A single leucine, set in a loop among mostly polar and charged neighbours, is the most distinctive residue of this site on a 4Fe-4S cluster-binding domain-containing protein from Campylobacter sp. The binder was a nanobody, numbered here sequentially along its chain. All structures were models, and every verdict on binding was a prediction drawn from the computed interface, with nothing measured.

Target sequence: MPQCENFYFKDTNFGELKNIIKSHNAPNAIIVLSGGEPLLHQKNADFKDFLRFLIEQNRQVHFESNGTIEPDFKALPELKNCYFALSVKLENSGESKEKRINARALKSIFANSKGAFYKFVLSGADDEIREIKEILAIQNAAVWLMPLGASKNELEITAAKVAGLAIKHGFNYSDRIHIRLWDNKEGV

Starting nanobody: DVQLQESGGGSVQAGGSLTLSCTASGLTSNNTIMGWYRQAPGKERELIATIPGPRYTLYKDSVQGRFIITRDNTGDNTKSTVTLQMNRLKPEDTAVYYCNTRKFDSTEETWGQGTRVTVSS

The two are predicted to dock like this:
Amino acid sequence: MPQCENFYFKDTNFGELKNIIKSHNAPNAIIVLSGGEPLLHQKNADFKDFLRFLIEQNRQVHFESNGTIEPDFKALPELKNCYFALSVKLENSGESKEKRINARALKSIFANSKGAFYKFVLSGADDEIREIKEILAIQNAAVWLMPLGASKNELEITAAKVAGLAIKHGFNYSDRIHIRLWDNKEGV
Amino acid sequence: DVQLQESGGGSVQAGGSLTLSCTASGLTSNNTIMGWYRQAPGKERELIATIPGPRYTLYKDSVQGRFIITRDNTGDNTKSTVTLQMNRLKPEDTAVYYCNTRKFDSTEETWGQGTRVTVSS
Repeated sequence: MPQCENFYFKDTNFGELKNIIKSHNAPNAIIVLSGGEPLLHQKNADFKDFLRFLIEQNRQVHFESNGTIEPDFKALPELKNCYFALSVKLENSGESKEKRINARALKSIFANSKGAFYKFVLSGADDEIREIKEILAIQNAAVWLMPLGASKNELEITAAKVAGLAIKHGFNYSDRIHIRLWDNKEGV
Repeated sequence: DVQLQESGGGSVQAGGSLTLSCTASGLTSNNTIMGWYRQAPGKERELIATIPGPRYTLYKDSVQGRFIITRDNTGDNTKSTVTLQMNRLKPEDTAVYYCNTRKFDSTEETWGQGTRVTVSS
């Protein structure tokens, strides 16, 4: 991961985002596309124009995606120049497997993107590692574990357990520092 | 709107048992996390048990092995009932117990009104 500042963009007016980027003098900052599911916008003309602008500016672009939507690398070849952080949901999310696991999308992203890795949200139960290993059998890649929690109270239970699993199984760990600093306040 | 109805509190002698119940209604999916918190007099509210997924349960160390959280959903997932079976109760378990719910990927929470539990020595 680069050490540069990151810009995070949600679903919004893409023309305004271009102006924001032009007005900021931070050429080494990574552009992170997140919010809902950013690949839902891949057929939108303004989104395509925005992505092409970023690539033409030689910006490093990262998608935060749940891995369920196959990128259209033919229609939008600029996606081949992007990195993907795949927040694939597990059973602990309450979503059915068919809604959260798309093997074709995962294989396509790893085959065609500039780079990709997994981020998994865990409760800390050992059985969750079995689920991760099943996903890695579809497409192997680097794994980052994050503790489940939207508040300090939840993280008190989950963070140590999940960090322990990361050590035990040789995975990376990503804490929720924002929640530790400001609890569950939105928009901080 | 999600609504929570709690029941089952009361007074009990040390070593006894109580069962708390919380029914959440107005749910839109099965991706809701439910849990029990408690707040003792003069203390901060603490999470003691949670069901973050359909078959995962987590407990705070102070109640592990004594408390059992279970969950039963309606078939259409618009209602969920969470039960906290509290065994081998100690005076230090005296608190107001709150049911809590939120969606898996949200910080927005709904709280119950609280149910008092008193454990006499």

The first mutation, T107→S in CDR3, ranked worse than the start. It removed a methyl group and kept the hydroxyl. Neither nanobody could be placed reliably on the target, so no contact explained the difference.

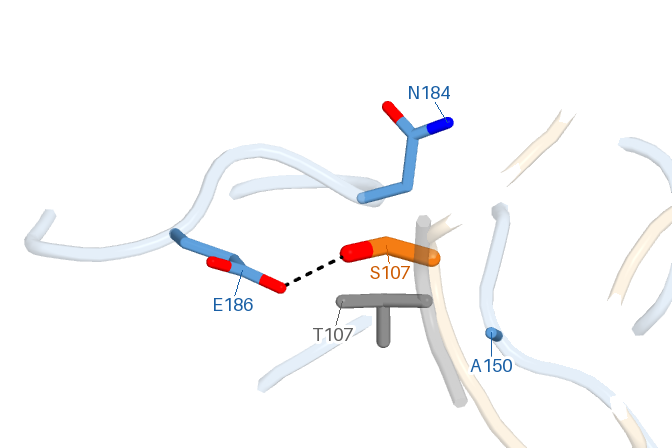
T107→S near target A150, N184 and E186, with the old side chain gray, the new one orange and target residues blue. The close-ups each come from a single predicted structure, whose polar contacts are dashed; the discussion ignores those that don't recur across predictions.

N30→D + G53→M + R102→I was also predicted to bind worse. These mutations, one in each CDR, added an acid, put a side chain on a flexible glycine and removed a positive charge. The binding mode remained uncertain, and their effects could not be separated.

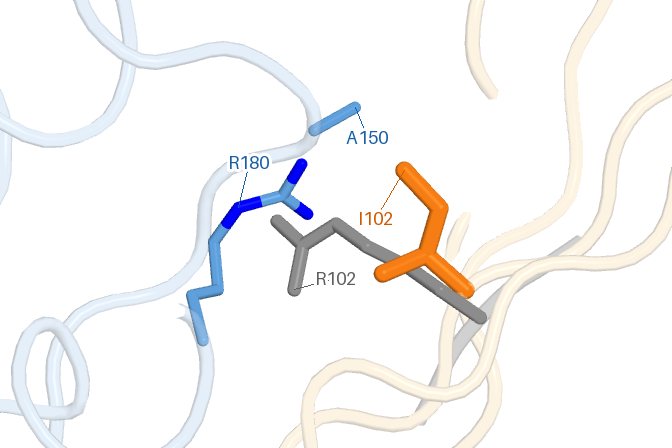
R102→I near target A150 and R180, with the old binder laid onto the new pose.

With S106→R, predicted affinity decreased. A long, positive side chain replaced a small polar one in CDR3, but again there was no trustworthy pose to interpret.

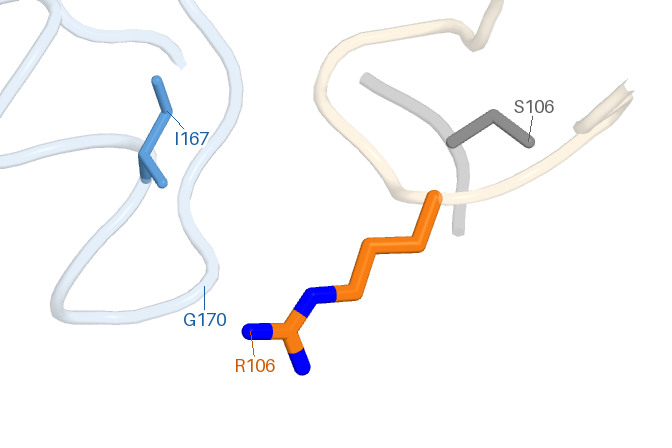
S106→R near target I167 and G170, with the old binder laid onto the new pose.

E108→R ranked better and became the working design. The nanobody now settled into a defined pose, although R108 itself made no lasting contact with the target. The site was rich in acids, so reversing this CDR3 charge may have eased repulsion at a distance. Arginine had not helped at 106, which suggested that the location of the charge mattered.

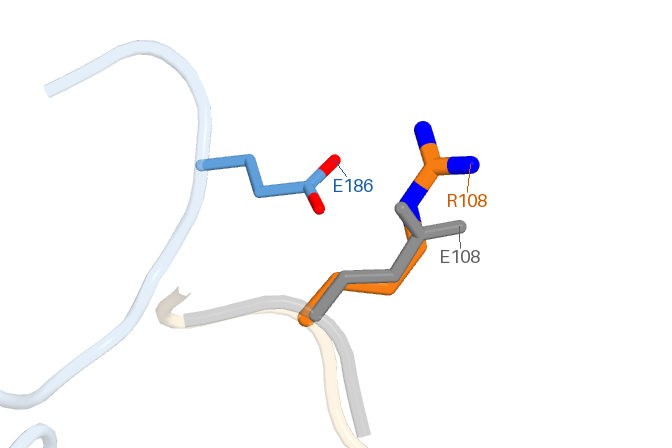
E108→R with target E186.

I33→P made the modelled interaction much weaker. In CDR1, I33 had rested against the site's leucine, target L148, and with proline the pose became unreliable. Proline has a shorter reach and restricts the backbone, so it probably gave up a hydrophobic contact and may have distorted the loop too.

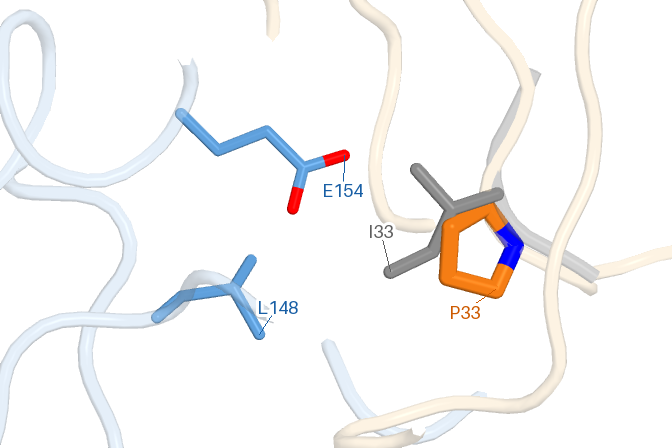
I33→P with target L148 and E154.

R108→D ranked far worse. There had been no persistent contact to break, yet the defined pose disappeared. Both glutamate and aspartate at 108 had now left the binding mode uncertain, which supported the idea that negative charge here suited the acidic target poorly.

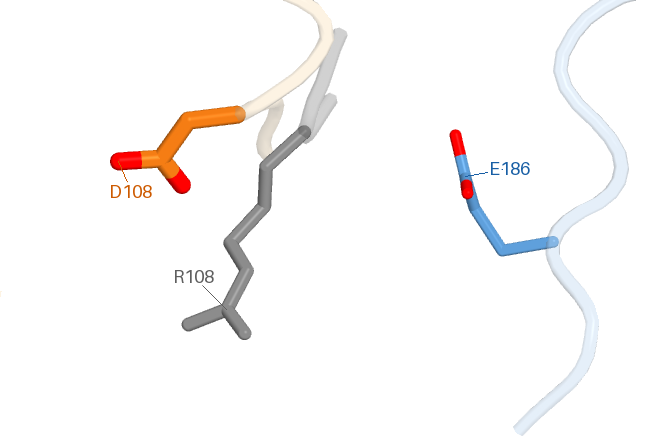
R108→D with target E186.

Predicted affinity fell sharply with R102→G. This CDR3 arginine had lain against target A150 and formed a salt bridge with E154. Glycine could do neither and would also loosen the loop, and the nanobody no longer docked convincingly. Unlike R108, R102 appeared to work through direct contact.

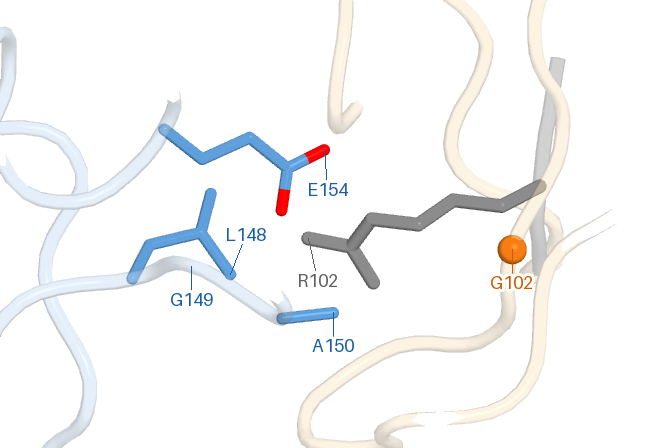
R102→G with target L148, G149, A150 and E154.

R55→M + L58→M + R102→N was predicted to bind far worse. In CDR2, R55 had formed salt bridges with target E91 and D127, despite the like charge of R130 nearby, while L58 had touched S123, I157 and K161. The mutations neutralized two arginines that paired with target acids, a plausible reason why no dependable pose remained. The individual costs of the methionines were unknown.

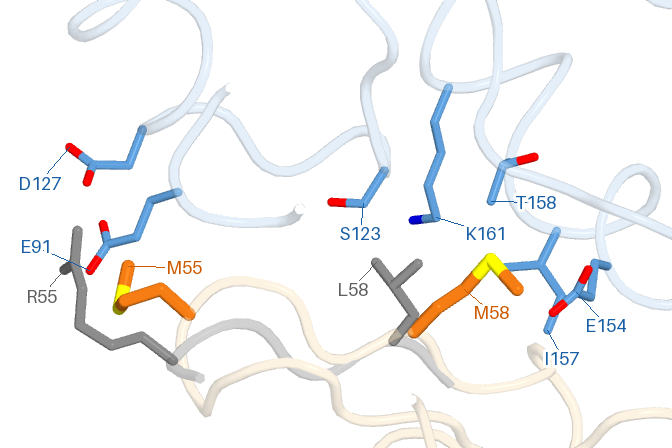
L58→M and R55→M near target E91, D127, I157 and K161, with the variant laid onto the earlier pose.

L58→A + E109→T strengthened the modelled interaction, and both mutations entered the working design. The smaller A58 left target S123 and only grazed I157 and K161, while T109 lost the faint contact that E109 had made with N184. The gains appeared elsewhere: binder T32 hydrogen-bonded to the backbone of target N92 and leaned on S93, and binder Y56 hydrogen-bonded to E131. Less bulk in CDR2 may have let the loops settle closer, or losing another CDR3 acid may have helped. Neither mutation was tested alone.

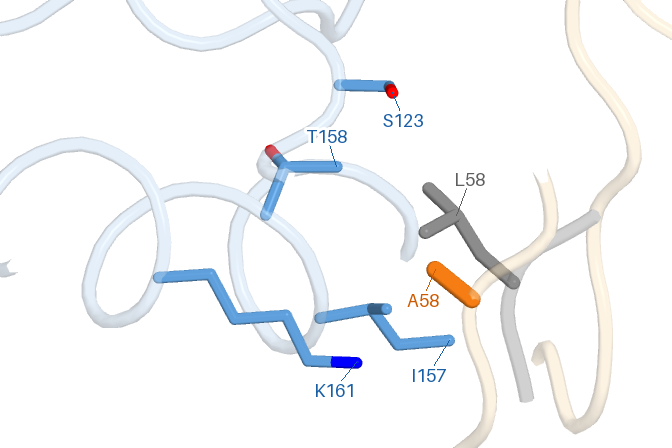
L58→A with target S123, I157, T158 and K161.

N31→F left the ranking about the same and was not kept. Neither side chain engaged the target from this CDR1 position, so the aromatic ring found no partner. Binder T32 traded its side contact with target S93 for one with N92, and Y56 lost its contacts with N92 and E131, with little net effect.

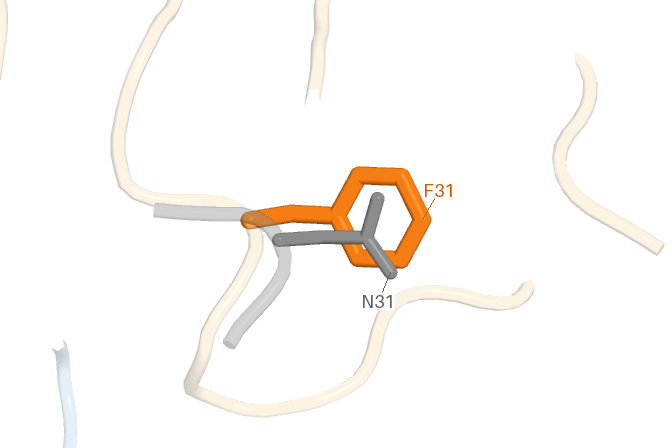
N31→F, with no target residue close enough to be drawn.

Predicted affinity increased with P52→V, which was carried forward. From CDR2, the proline had touched only target L148, whereas valine kept that contact and also reached N92 and S123. Its branched, nonpolar side chain seemed to fill the space among them better, and the backbone may have benefited from the extra freedom. Binder Y56 switched its hydrogen bond from target E131 to E91, and F104 lost contact with K89.

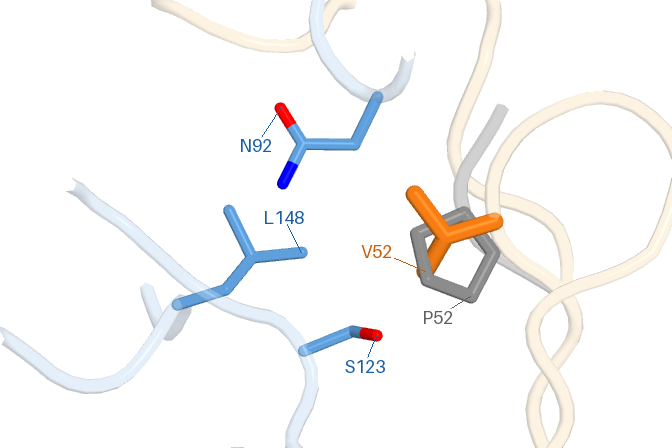
P52→V with target N92, S123 and L148.

T32→D + K103→P + T109→P ranked far worse. D32 gave up the threonine's hydrogen bond to the target N92 backbone and its contact with S93. Binder V52 also slipped off S123, while N31 gained a contact with G94. Positions 103 and 109 stayed clear of the target before and after. The added acid, the lost lysine and the prolines stiffening CDR3 were all possible causes.

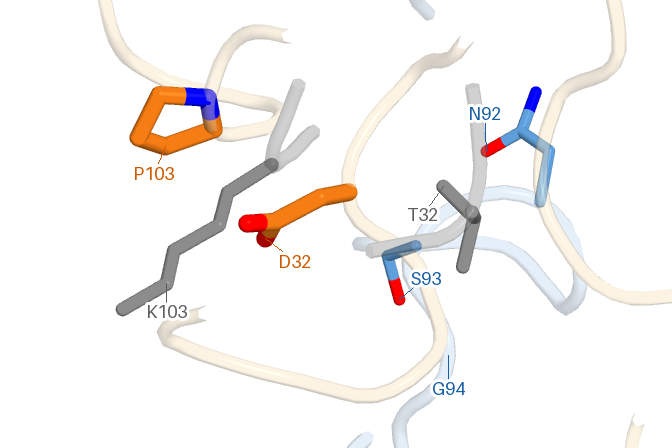
T32→D and K103→P with target N92, S93 and G94.

The modelled interaction weakened with S29→T + T50→W + F104→I. In CDR3, the ring of F104 had spanned target N92, S93, V121 and L148, but isoleucine reached only S93. W50 made new contacts from CDR2 with L148, E154 and T158, and T29 lost a light touch on G94. Binder Y56 regained its bond to E131, but I33 left L148, V52 left S123 and T32 lost its bond to N92. The tryptophan may have crowded its neighbours while the isoleucine left a gap, so new contacts did not add up to a better fit.

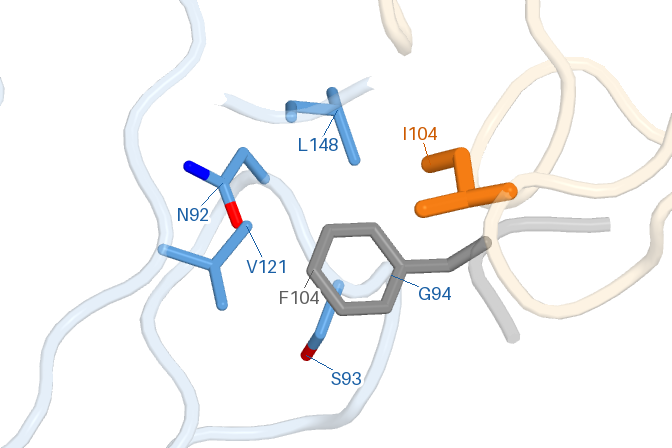
F104→I with target N92, S93, G94, V121 and L148.

F104→Y + D105→P was predicted to bind much worse. The model could no longer place the nanobody with confidence. Tyrosine added a hydroxyl to a ring that had sat against target V121 and L148, and proline removed the carboxylate that had formed a salt bridge with K89. Either change, or the stiffer CDR3 backbone, could have been responsible.

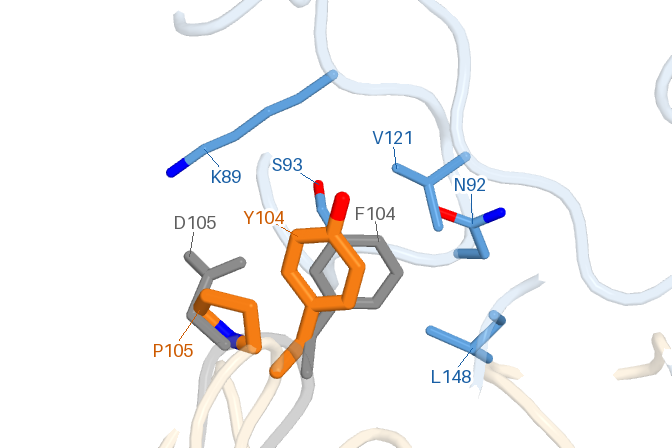
F104→Y and D105→P with target K89, N92, S93, V121 and L148.

S29→N made no real difference to predicted affinity, and the working design kept its serine. S29 had brushed target G94, and N29 brushed both S93 and G94. This CDR1 position seemed to lie at the rim, where either small polar residue would do.

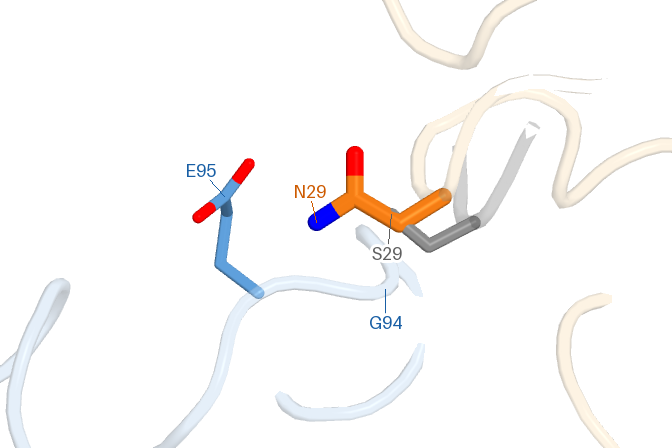
S29→N with target G94 and E95.

T32→V + R102→L + D105→Q ranked far worse. Valine lacked the hydroxyl for bonding to the target N92 backbone, leucine could not pair with E154, and glutamine lacked the charge that had matched K89. No reliable pose survived. Losing both CDR3 salt bridges was a likely cause, consistent with the glycine result at 102, though the share of each mutation was unresolved.

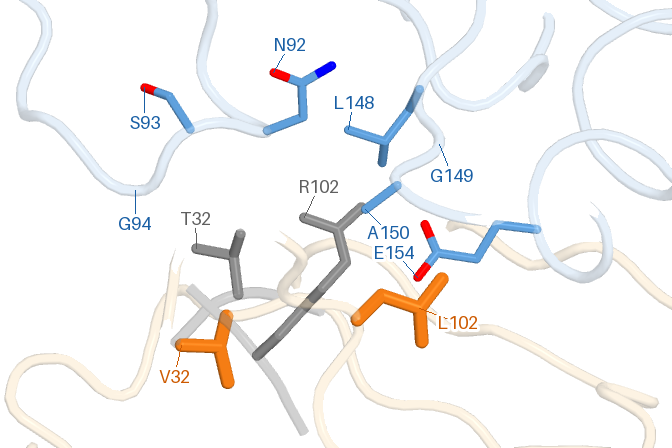
R102→L and T32→V with target N92, S93, A150 and E154.

With S29→E + Y56→L, predicted affinity dropped steeply and the pose became uncertain. Binder Y56 had hydrogen-bonded to target E91 and lain across N92, A125, D127 and E128. Leucine offered neither a flat ring nor a hydroxyl for this polar patch. That seemed the likelier cause, since position 29 had only skimmed G94, but the new acid there could also have contributed.

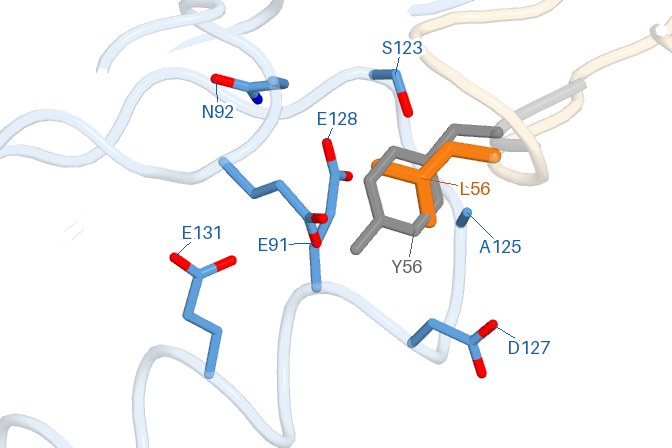
Y56→L with target E91, N92, A125, D127 and E128.

T32→P + T107→S + T109→Q ranked better and became the working design. S107 exchanged the threonine's contact with target A150 for a hydrogen bond to E186, and Q109 lightly touched S151. P32 lost the contacts with N92 and S93, but binder G53 now formed a backbone-to-backbone hydrogen bond with N92, and T50 and A58 closed against I157. The bond from T32 was therefore dispensable, perhaps because CDR2 took over its role. T107→S alone had ranked worse in the starting nanobody, so either its effect depended on context or the other mutations supplied the gain.

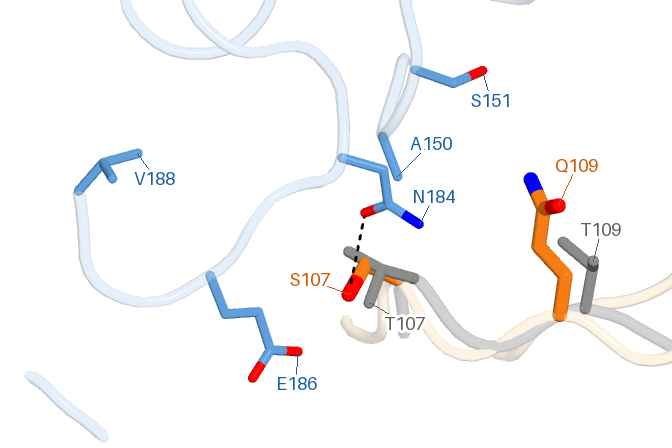
T107→S and T109→Q with target A150, S151, N184 and E186.

That design was the best overall and ranked far better than the start, with an interface predicted at moderate confidence. It differed from the starting nanobody by T32→P + P52→V + L58→A + T107→S + E108→R + E109→Q.

Final nanobody: DVQLQESGGGSVQAGGSLTLSCTASGLTSNNPIMGWYRQAPGKERELIATIVGPRYTAYKDSVQGRFIITRDNTGDNTKSTVTLQMNRLKPEDTAVYYCNTRKFDSSRQTWGQGTRVTVSS

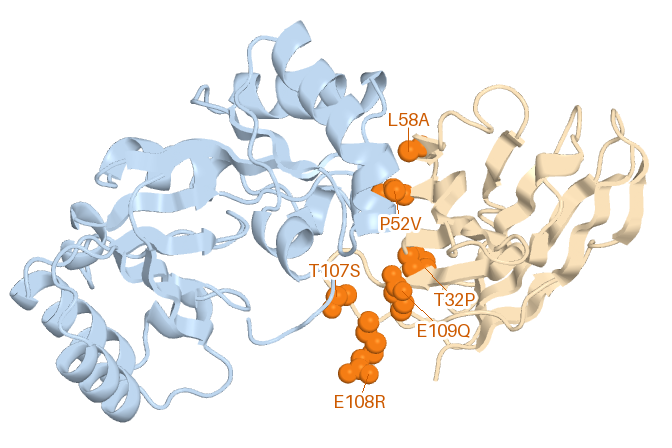
The final complex, with the target pale blue, the binder pale orange and side chains that differ from the start as orange spheres.

The predictions favored a nonpolar cluster around target L148, made of binder I33, V52 and F104, with the phenylalanine also reaching V121. Around it they favored matched charges: binder R102 with target E154, R55 with E91 and D127, and D105 with K89. Y56 supplied a ring and a hydroxyl beside E91, G53 bonded to the N92 backbone, and S107 bonded to E186. Single mutations supported the choices at 33, 52, 102 and 108, while the other preferences rested on combined mutations or modelled contacts. The framework contributed too, though it was never varied: binder Y37 and L47 met target N153, and K60 paired with E156.

The better-ranked designs had small residues at 50 and 58 beside target I157, arginine at 108 and a neutral polar residue at 109, while 29 and 31 tolerated some change. The predictions argued against an acid at 108, proline at 33 and removing R102, and less directly against neutralizing R55 or D105, replacing Y56 or F104, or adding bulk at 50.